# Designing a nanobody against a whipworm MIF homolog

The target is the macrophage migration inhibitory factor (MIF) homolog of Trichuris trichiura.

Target sequence: MPIFTFSTNVPSENISVDFLKSTSKLIAGMLGKPESYVAVHINGGQKITFGGTDAPAGFGQLLSLGGVGGEKNRSHSAKLFKHLTDGLGIPGNRMYINFVDMRGSDVGYNGSTF

Starting nanobody, numbered sequentially along the chain: QVQLQESGGGLVQAGGSLRLSCVASGRIDDDYDMVWFRQAPGKERKFVAAIEYKITFYAESVKGRFTISRDNAKNTVHLQMNSLKPEDTAVYYCHSLDLRTGDEYWGKGTQVTVSS

Computed backbone of the complex, before any changes:
């Protein structure tokens, strides 16, 4: 289980299905998990300010059952920020990403928990 | 360090069954994601089935035919493969991810060949 969610003021029409798919592969690869676990949600066209301005910006979370935390997050951040900058044109200093390590009992799936 | 060893591969006719095993040299428990991958000649390695905690996942192409299970007491993961098809022919790899450390381990693979 990883979930990546990201909100941005980049227009929705600039966020392709191919970018969602490439984001999904990146998440799977960097966490060492099968891509079939990965859910990606990128919400474009949102009303966002960062540092008091409405220039391109975004924020999100990477939630996972393991594979996040501590020193690992430095590497995850480097990969995710490069991917989002290259694909969406958002400068790295105008994004925040929260890394969340989940417990199995706190994650529901198919009517039960992990 | 965990070492993984696959077994149970072989030659089988279409419609037949095989049971693959992946035995770990150390403890694998619910804090380990266990995954089966397969690789056909000249193709990329593809996901087949996984178990994370008690939840199982399957590639669409194998749903209803393959079953993954874990025996934590024996440090073993199984892949029961039923109703085999020629397109299931591949080297099958066991993969382990330690959820606490992020360490990954791979087995050497076992060949499965399904003849028509």
């Amino acid at each position: 289980m990883p979930i990546f969610t990201f909100s941005t003021n980049v227009p929705s029409e600039n966020i392709s299905v191919d970018f969602l798919k490439s984001t999904s592969k990146l998440i799977a690869g960097m966490l060492g998990k099968p891509e079939s676990y990965v859910a990606v949600h990128i919400n474009g066209g949102q009303k966002i300010t960062f540092g008091g301005t409405d220039a391109p910006a975004g924020f999100g979370q990477l939630l996972s059952l393991g594979g996040v935390g501590g020193e690992k997050n430095r590497s995850h951040s480097a990969k995710l920020f490069k991917h989002l900058t290259d694909g969406l044109g958002i400068p790295g200093n105008r994004m925040y990403i929260n890394f969340v390590d989940m417990r199995g009992s706190d994650v529901g799936y198919n009517g039960s928990t992990f | 360090q965990v070492q993984l060893q696959e077994s149970g591969g072989g030659l089988v006719q279409a419609g037949g069954s095989l049971r693959l095993s992946c035995v770990a040299s150390g403890r694998i428990d619910d804090d380990y994601d266990m995954v089966w991958f397969r690789q056909a000649p000249g193709k990329e390695r593809k996901f087949v089935a996984a178990i994370e905690y008690k939840i199982t996942f399957y590639a669409e192409s194998v749903k209803g035919r393959f079953t993954i299970s874990r025996d934590n007491a024996k440090n073993t993961v199984h892949l029961q493969m039923n109703s085999l098809k020629p397109e299931d022919t591949a080297v099958y790899y066991c993969h382990s991810l330690d959820l606490r450390t992020g360490d990954e381990y791979w087995g050497k693979g076992t060949q499965v060949t399904v003849s028509s």

Every structure and binding outcome described here comes from computational prediction, and none has been measured.

## CDR2 and CDR3

What happens when the nanobody takes Y53G in CDR2 and L99H in CDR3?

Result: Predicted affinity decreases. In the starting design, Y53 rests against the target's L65, G104 and F114, while L99 lies on target G66 and forms a backbone-to-backbone hydrogen bond with G67. Glycine removes the aromatic ring and histidine adds polarity, but the mutant's pose is too uncertain to show which matters.

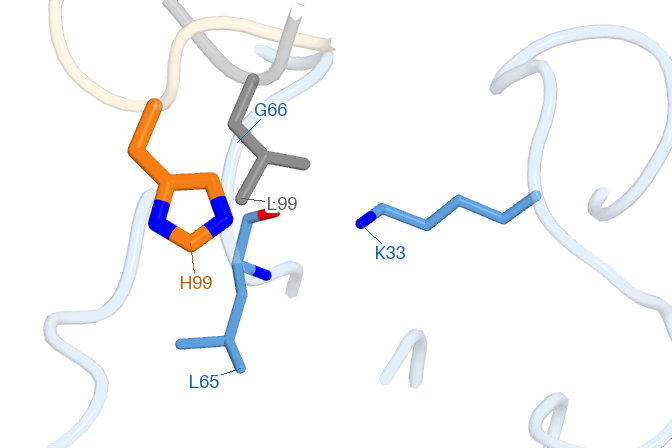
L99H near target K33, L65 and G66, with the old side chain gray, the new one orange and target residues blue. Dashes in these pictures mark polar contacts in a single prediction; the text follows the consensus of the predictions, so the two can differ.

What if L99H comes with I55F instead?

Result: This mutant also scores below the start. The binder's I55 sits against target Y109 and F114, where phenylalanine may be too bulky. No reliable pose emerges, and the shared L99H could equally be responsible.

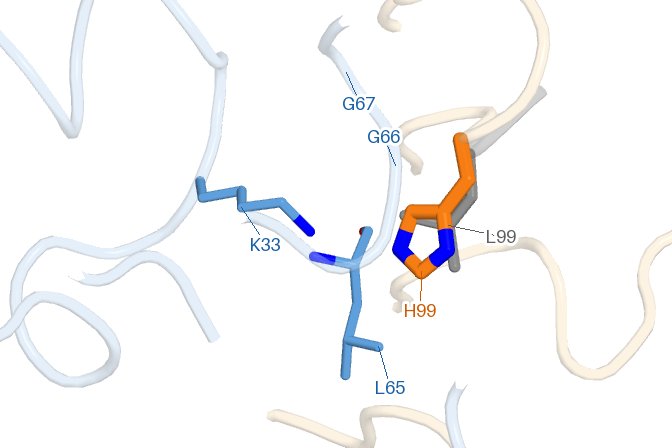
L99H beside target K33, L65, G66 and G67.

How do K54L, H95S and E104Y fare together?

Result: The mutant is a poorer predicted binder. K54 originally hydrogen-bonds to the backbone of target T113 and F114, while the binder's H95 and E104 only graze target G32. Leucine has no side-chain donor, though without a dependable pose that explanation is tentative.

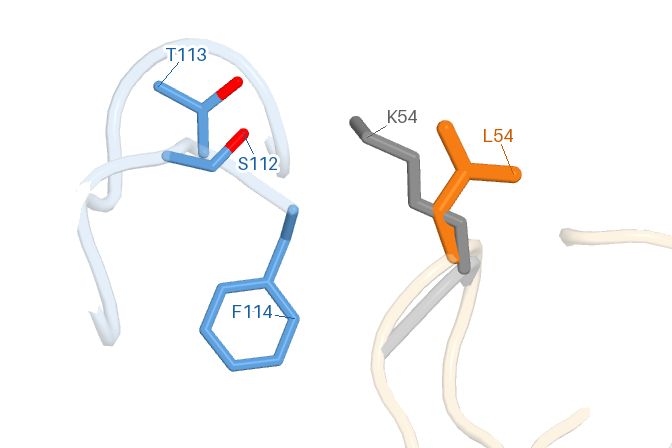
K54L, overlaid on the earlier pose, with target S112, T113 and F114.

And the combination of I55L, L99G and T101R?

Result: It is expected to be a weaker binder. Leucine reshapes the side chain facing target Y109 and F114, glycine strips the one covering G66, and arginine brings positive charge near K72. Any of these might hurt, and the new contacts are unresolved.

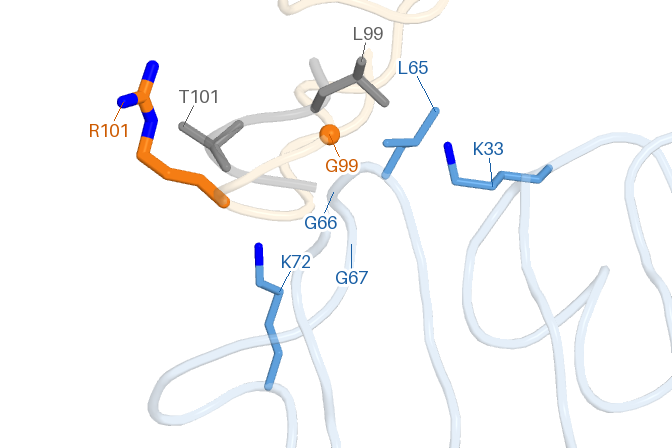
L99G and T101R near target K33, L65, G66, G67 and K72.

What do the glycines of Y53G, L99G and R100G do?

Result: Predicted affinity falls, with no trustworthy pose. The binder's R100 only brushes target K72, but Y53 and L99 both supply packing surface. Losing that surface while making the loops more flexible is a plausible cost.

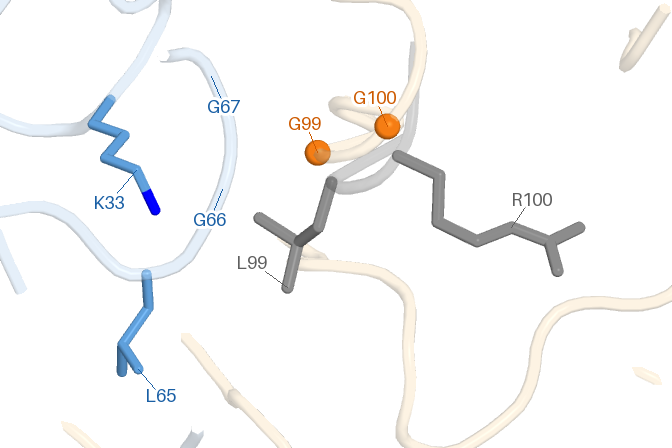
L99G and R100G, overlaid on the earlier pose, near target K33, L65, G66 and G67.

How about larger side chains, with Y53W and L99K?

Result: The pair scores below the start and cannot be placed with confidence. Tryptophan may crowd target L65 and F114, and the new lysine may be repelled by target K33.

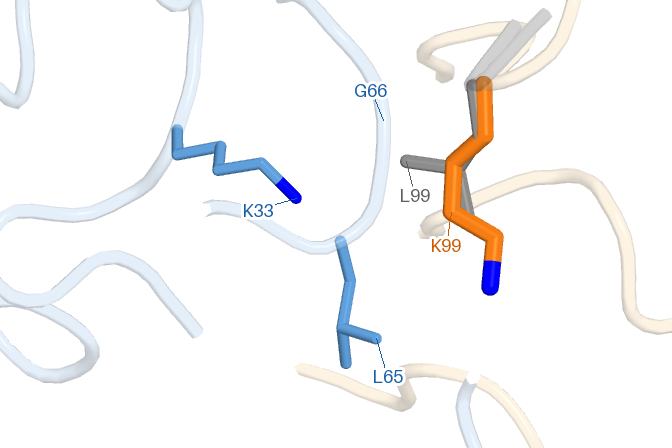
L99K, overlaid on the earlier pose, beside target K33, L65 and G66.

## The hydrophobic residues of CDR2

What follows from Y53L with I55V?

Result: Predicted affinity increases, and this mutant becomes the current lead. L53 keeps target F114 but gives up L65 and G104, and V55 still meets Y109 and F114. The binder's K54 loses its hydrogen bonds to the target backbone. Compact side chains may fit this aromatic patch more comfortably, but the contacts alone do not explain the gain.

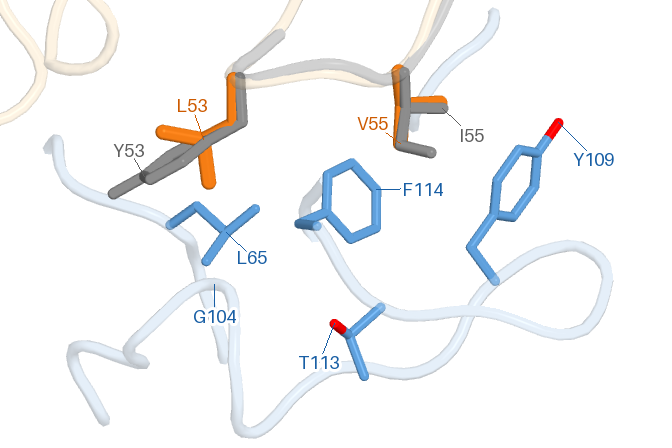
I55V and Y53L among target L65, G104, Y109, T113 and F114.

From there, what do V55I and F57Y bring?

Result: The mutant scores below the current lead. The binder's F57 lies against target Y37, Y109 and F114. An added hydroxyl there and a restored methyl at 55 may overfill the space, although the pose is too doubtful to tell.

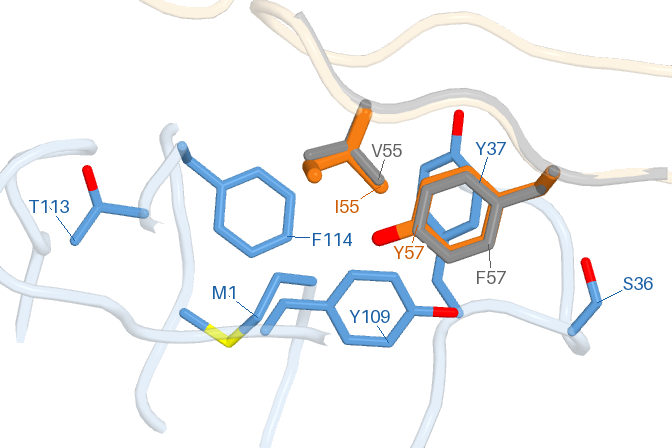
F57Y and V55I with target M1, S36, Y37, Y109, T113 and F114.

## Around the target's Y37 and K33

What is the effect of A50G in CDR2 with L99N in CDR3?

Result: The mutant is expected to be a much stronger binder, and it takes over as the current lead. A50 pressed on target Y37, whereas G50 hardly reaches it. Framework residue F47 now meets that ring, and the binder's E52 leaves it. N99 retains the contacts with target G66 and G67 and adds a hydrogen bond to K33, while the backbone of binder R100 gains one to target K72. Either mutation could account for the gain.

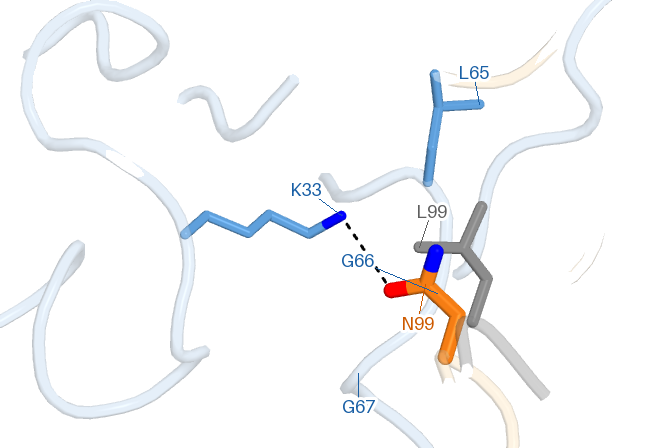
L99N beside target K33, L65, G66 and G67.

How does the current lead respond to L53A and L97H?

Result: Predicted affinity drops sharply, and no convincing pose remains. L53 covered target F114, and L97 lay along target K33. Alanine offers less nonpolar surface, and histidine may be a poor partner for a lysine.

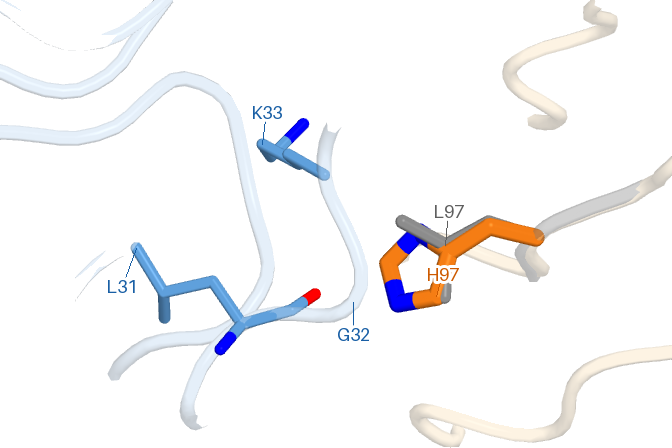
L97H, overlaid on the earlier pose, near target L31, G32 and K33.

What about L53F with V55L?

Result: This is a far poorer predicted binder. F53 reaches target L65 as well as F114, L55 keeps Y109 and F114, and binder E52 regains Y37. However, binder K54 comes off F114 and R100 loses its hydrogen bond to K72. Extra bulk may shift the nanobody at the expense of contacts elsewhere.

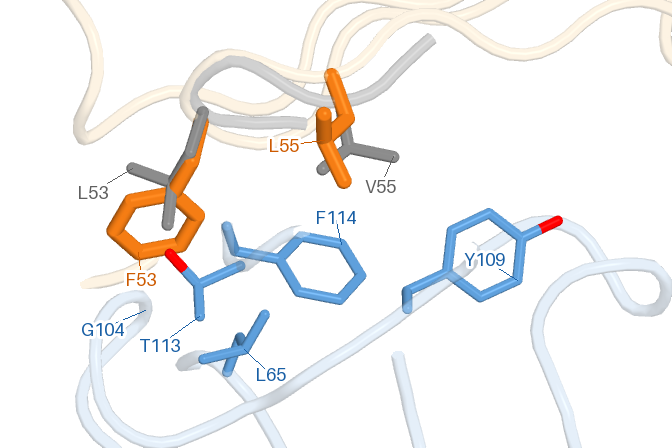
V55L and L53F among target L65, G104, Y109, T113 and F114.

Where do F57H, N99L and E104Q leave the design?

Result: The mutant scores above the current lead and replaces it. H57 keeps target Y37 and Y109 but releases F114, and binder E52 returns to Y37. Q104 only skims target G29 and G32. L99 holds on to G66 and G67 without asparagine's hydrogen bond to K33, so that bond appears dispensable, which points toward G50 as a source of the earlier gain.

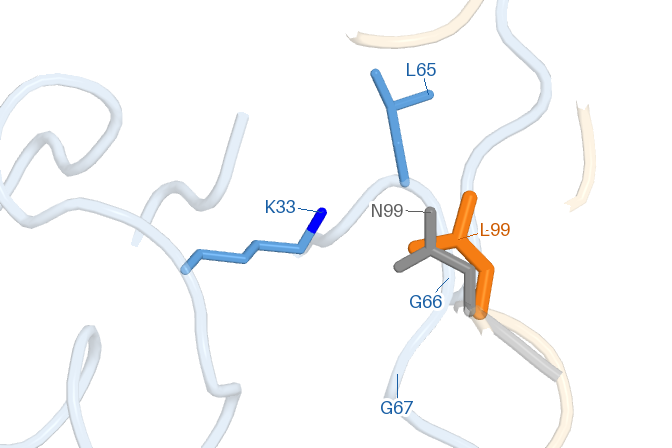
N99L beside target K33, L65, G66 and G67.

What if CDR3 takes L99Y, R100H and T101M?

Result: Predicted affinity decreases. Y99 keeps leucine's contacts, reaches target L65 and hydrogen-bonds to the backbone of target M102. H100 loses the backbone hydrogen bond to target K72, which M101, like the threonine before it, scarcely touches. The lost bond may outweigh what tyrosine adds.

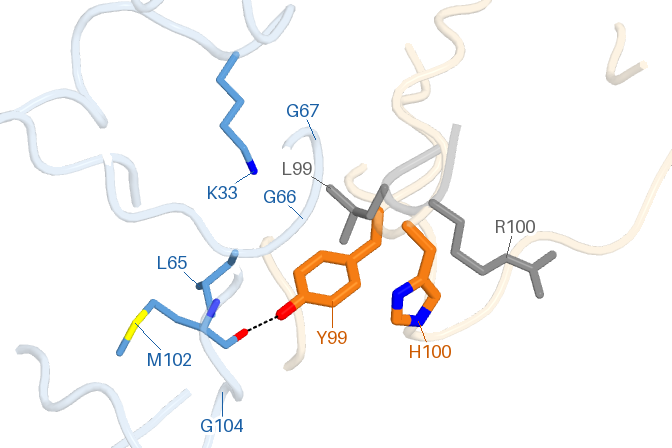
L99Y and R100H near target K33, L65, G66, G67, M102 and G104.

## The target's aromatic surface and its edges

How do G50A and L53V compare with the current lead?

Result: The mutant scores far below it. A50 presses on target Y37 again and V53 still meets F114, but binder F47 loses Y37 and K54 loses F114. Alanine's methyl may keep the framework away from the tyrosine, though valine could also contribute.

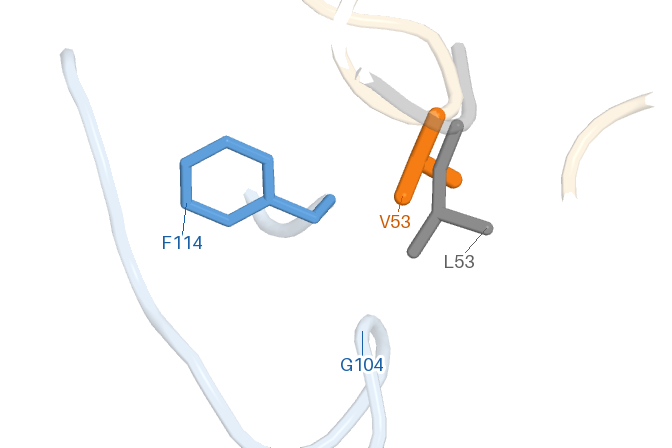
L53V with target G104 and F114.

What comes of D33E in CDR1, together with V55L and H57Y?

Result: It is expected to be a much weaker binder, and its placement is uncertain. The binder's D33 forms a salt bridge with target K33, which the longer glutamate may distort. The other mutations add bulk against target Y109.

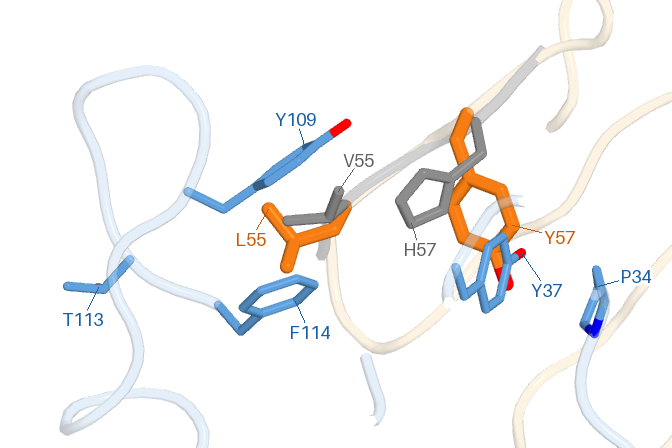
H57Y and V55L, overlaid on the earlier pose, with target P34, Y37, Y109, T113 and F114.

And L53W paired with G102V?

Result: Predicted affinity decreases steeply, without a credible pose. Tryptophan is much larger than the leucine on target F114. The binder's G102 makes only glancing contact with target K72, but valine could restrict the shape of CDR3.

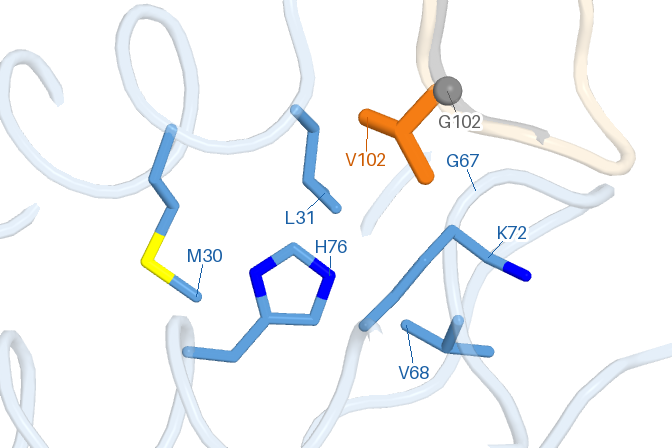
G102V, overlaid on the earlier pose, near target M30, L31, G67, V68, K72 and H76.

What do V55H and T101S change?

Result: The mutant is a poorer predicted binder. H55 stays on target Y109 and F114 and adds a hydrogen bond to the T113 backbone, while S101 remains at the fringe of K72. The new bond may not repay the cost of burying a larger, polar ring.

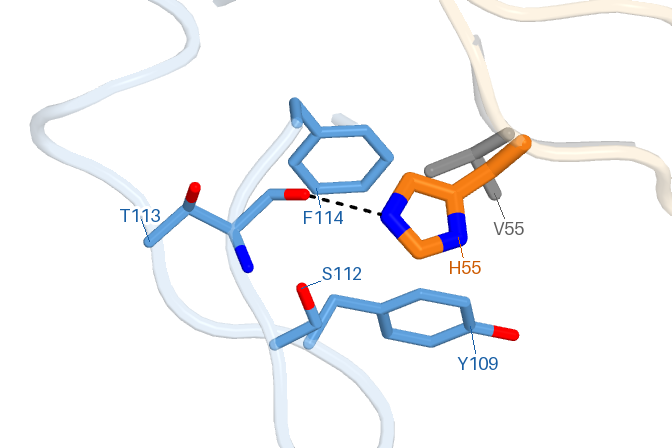
V55H with target Y109, S112, T113 and F114.

What happens on reverting with G50A and H57F?

Result: The mutant scores well below the current lead, a large loss. F57 regains target F114 and A50 sits on Y37, while binder F47 trades Y37 for S36. Both G50A mutants lose the F47 contact with Y37, which supports a role for glycine, although neither isolates it.

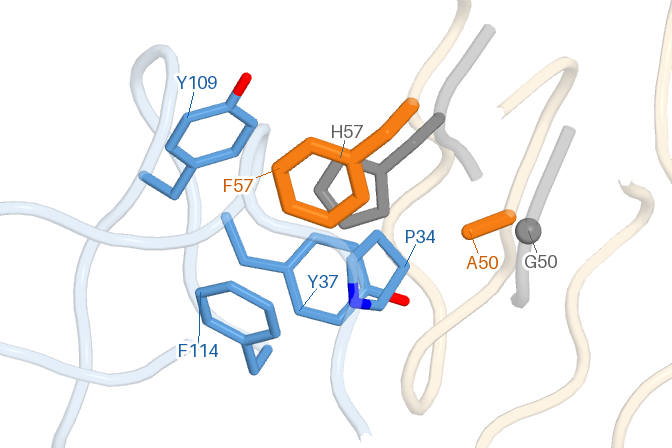
H57F and G50A among target P34, Y37, Y109 and F114.

## What the target favors

The best design carries A50G, Y53L, I55V, F57H and E104Q. It has a confidently modelled interface and is predicted to bind far more strongly than the start.

Final sequence: QVQLQESGGGLVQAGGSLRLSCVASGRIDDDYDMVWFRQAPGKERKFVAGIELKVTHYAESVKGRFTISRDNAKNTVHLQMNSLKPEDTAVYYCHSLDLRTGDQYWGKGTQVTVSS

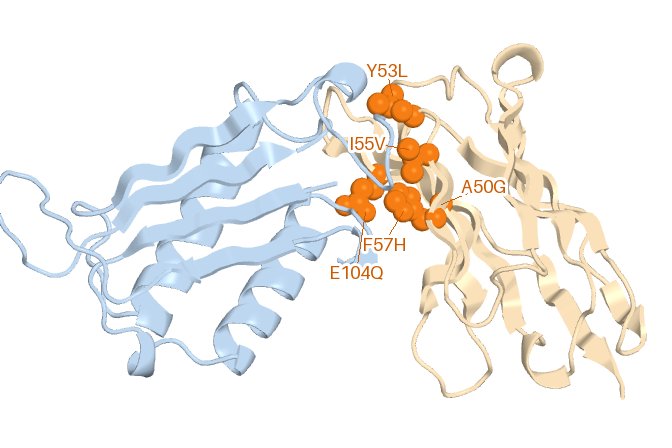
The final complex, with the target pale blue, the binder pale orange and side chains that differ from the start as orange spheres.

The predictions favor compact side chains against the target's Y37, Y109 and F114: leucine at binder position 53, valine at 55 and histidine at 57. Glycine at 50 appears to leave room for F47 to meet Y37. These preferences are inferred from combined mutations.

Around target K33, the favored designs keep salt bridges from binder D33 and E52 and nonpolar support from L97. E52 also hydrogen-bonds to the backbone of target M1, and binder V35 and F47 cover P34. In CDR3, leucine or asparagine suits position 99, with backbone hydrogen bonds running from there to target G67 and from R100 to target K72.

The predictions disfavor mutants with large rings or very small residues at 53, anything bigger than valine at 55, tyrosine at 57 or a return to alanine at 50. An extra contact is not enough to raise predicted affinity, and the fit of the whole surface seems to matter more.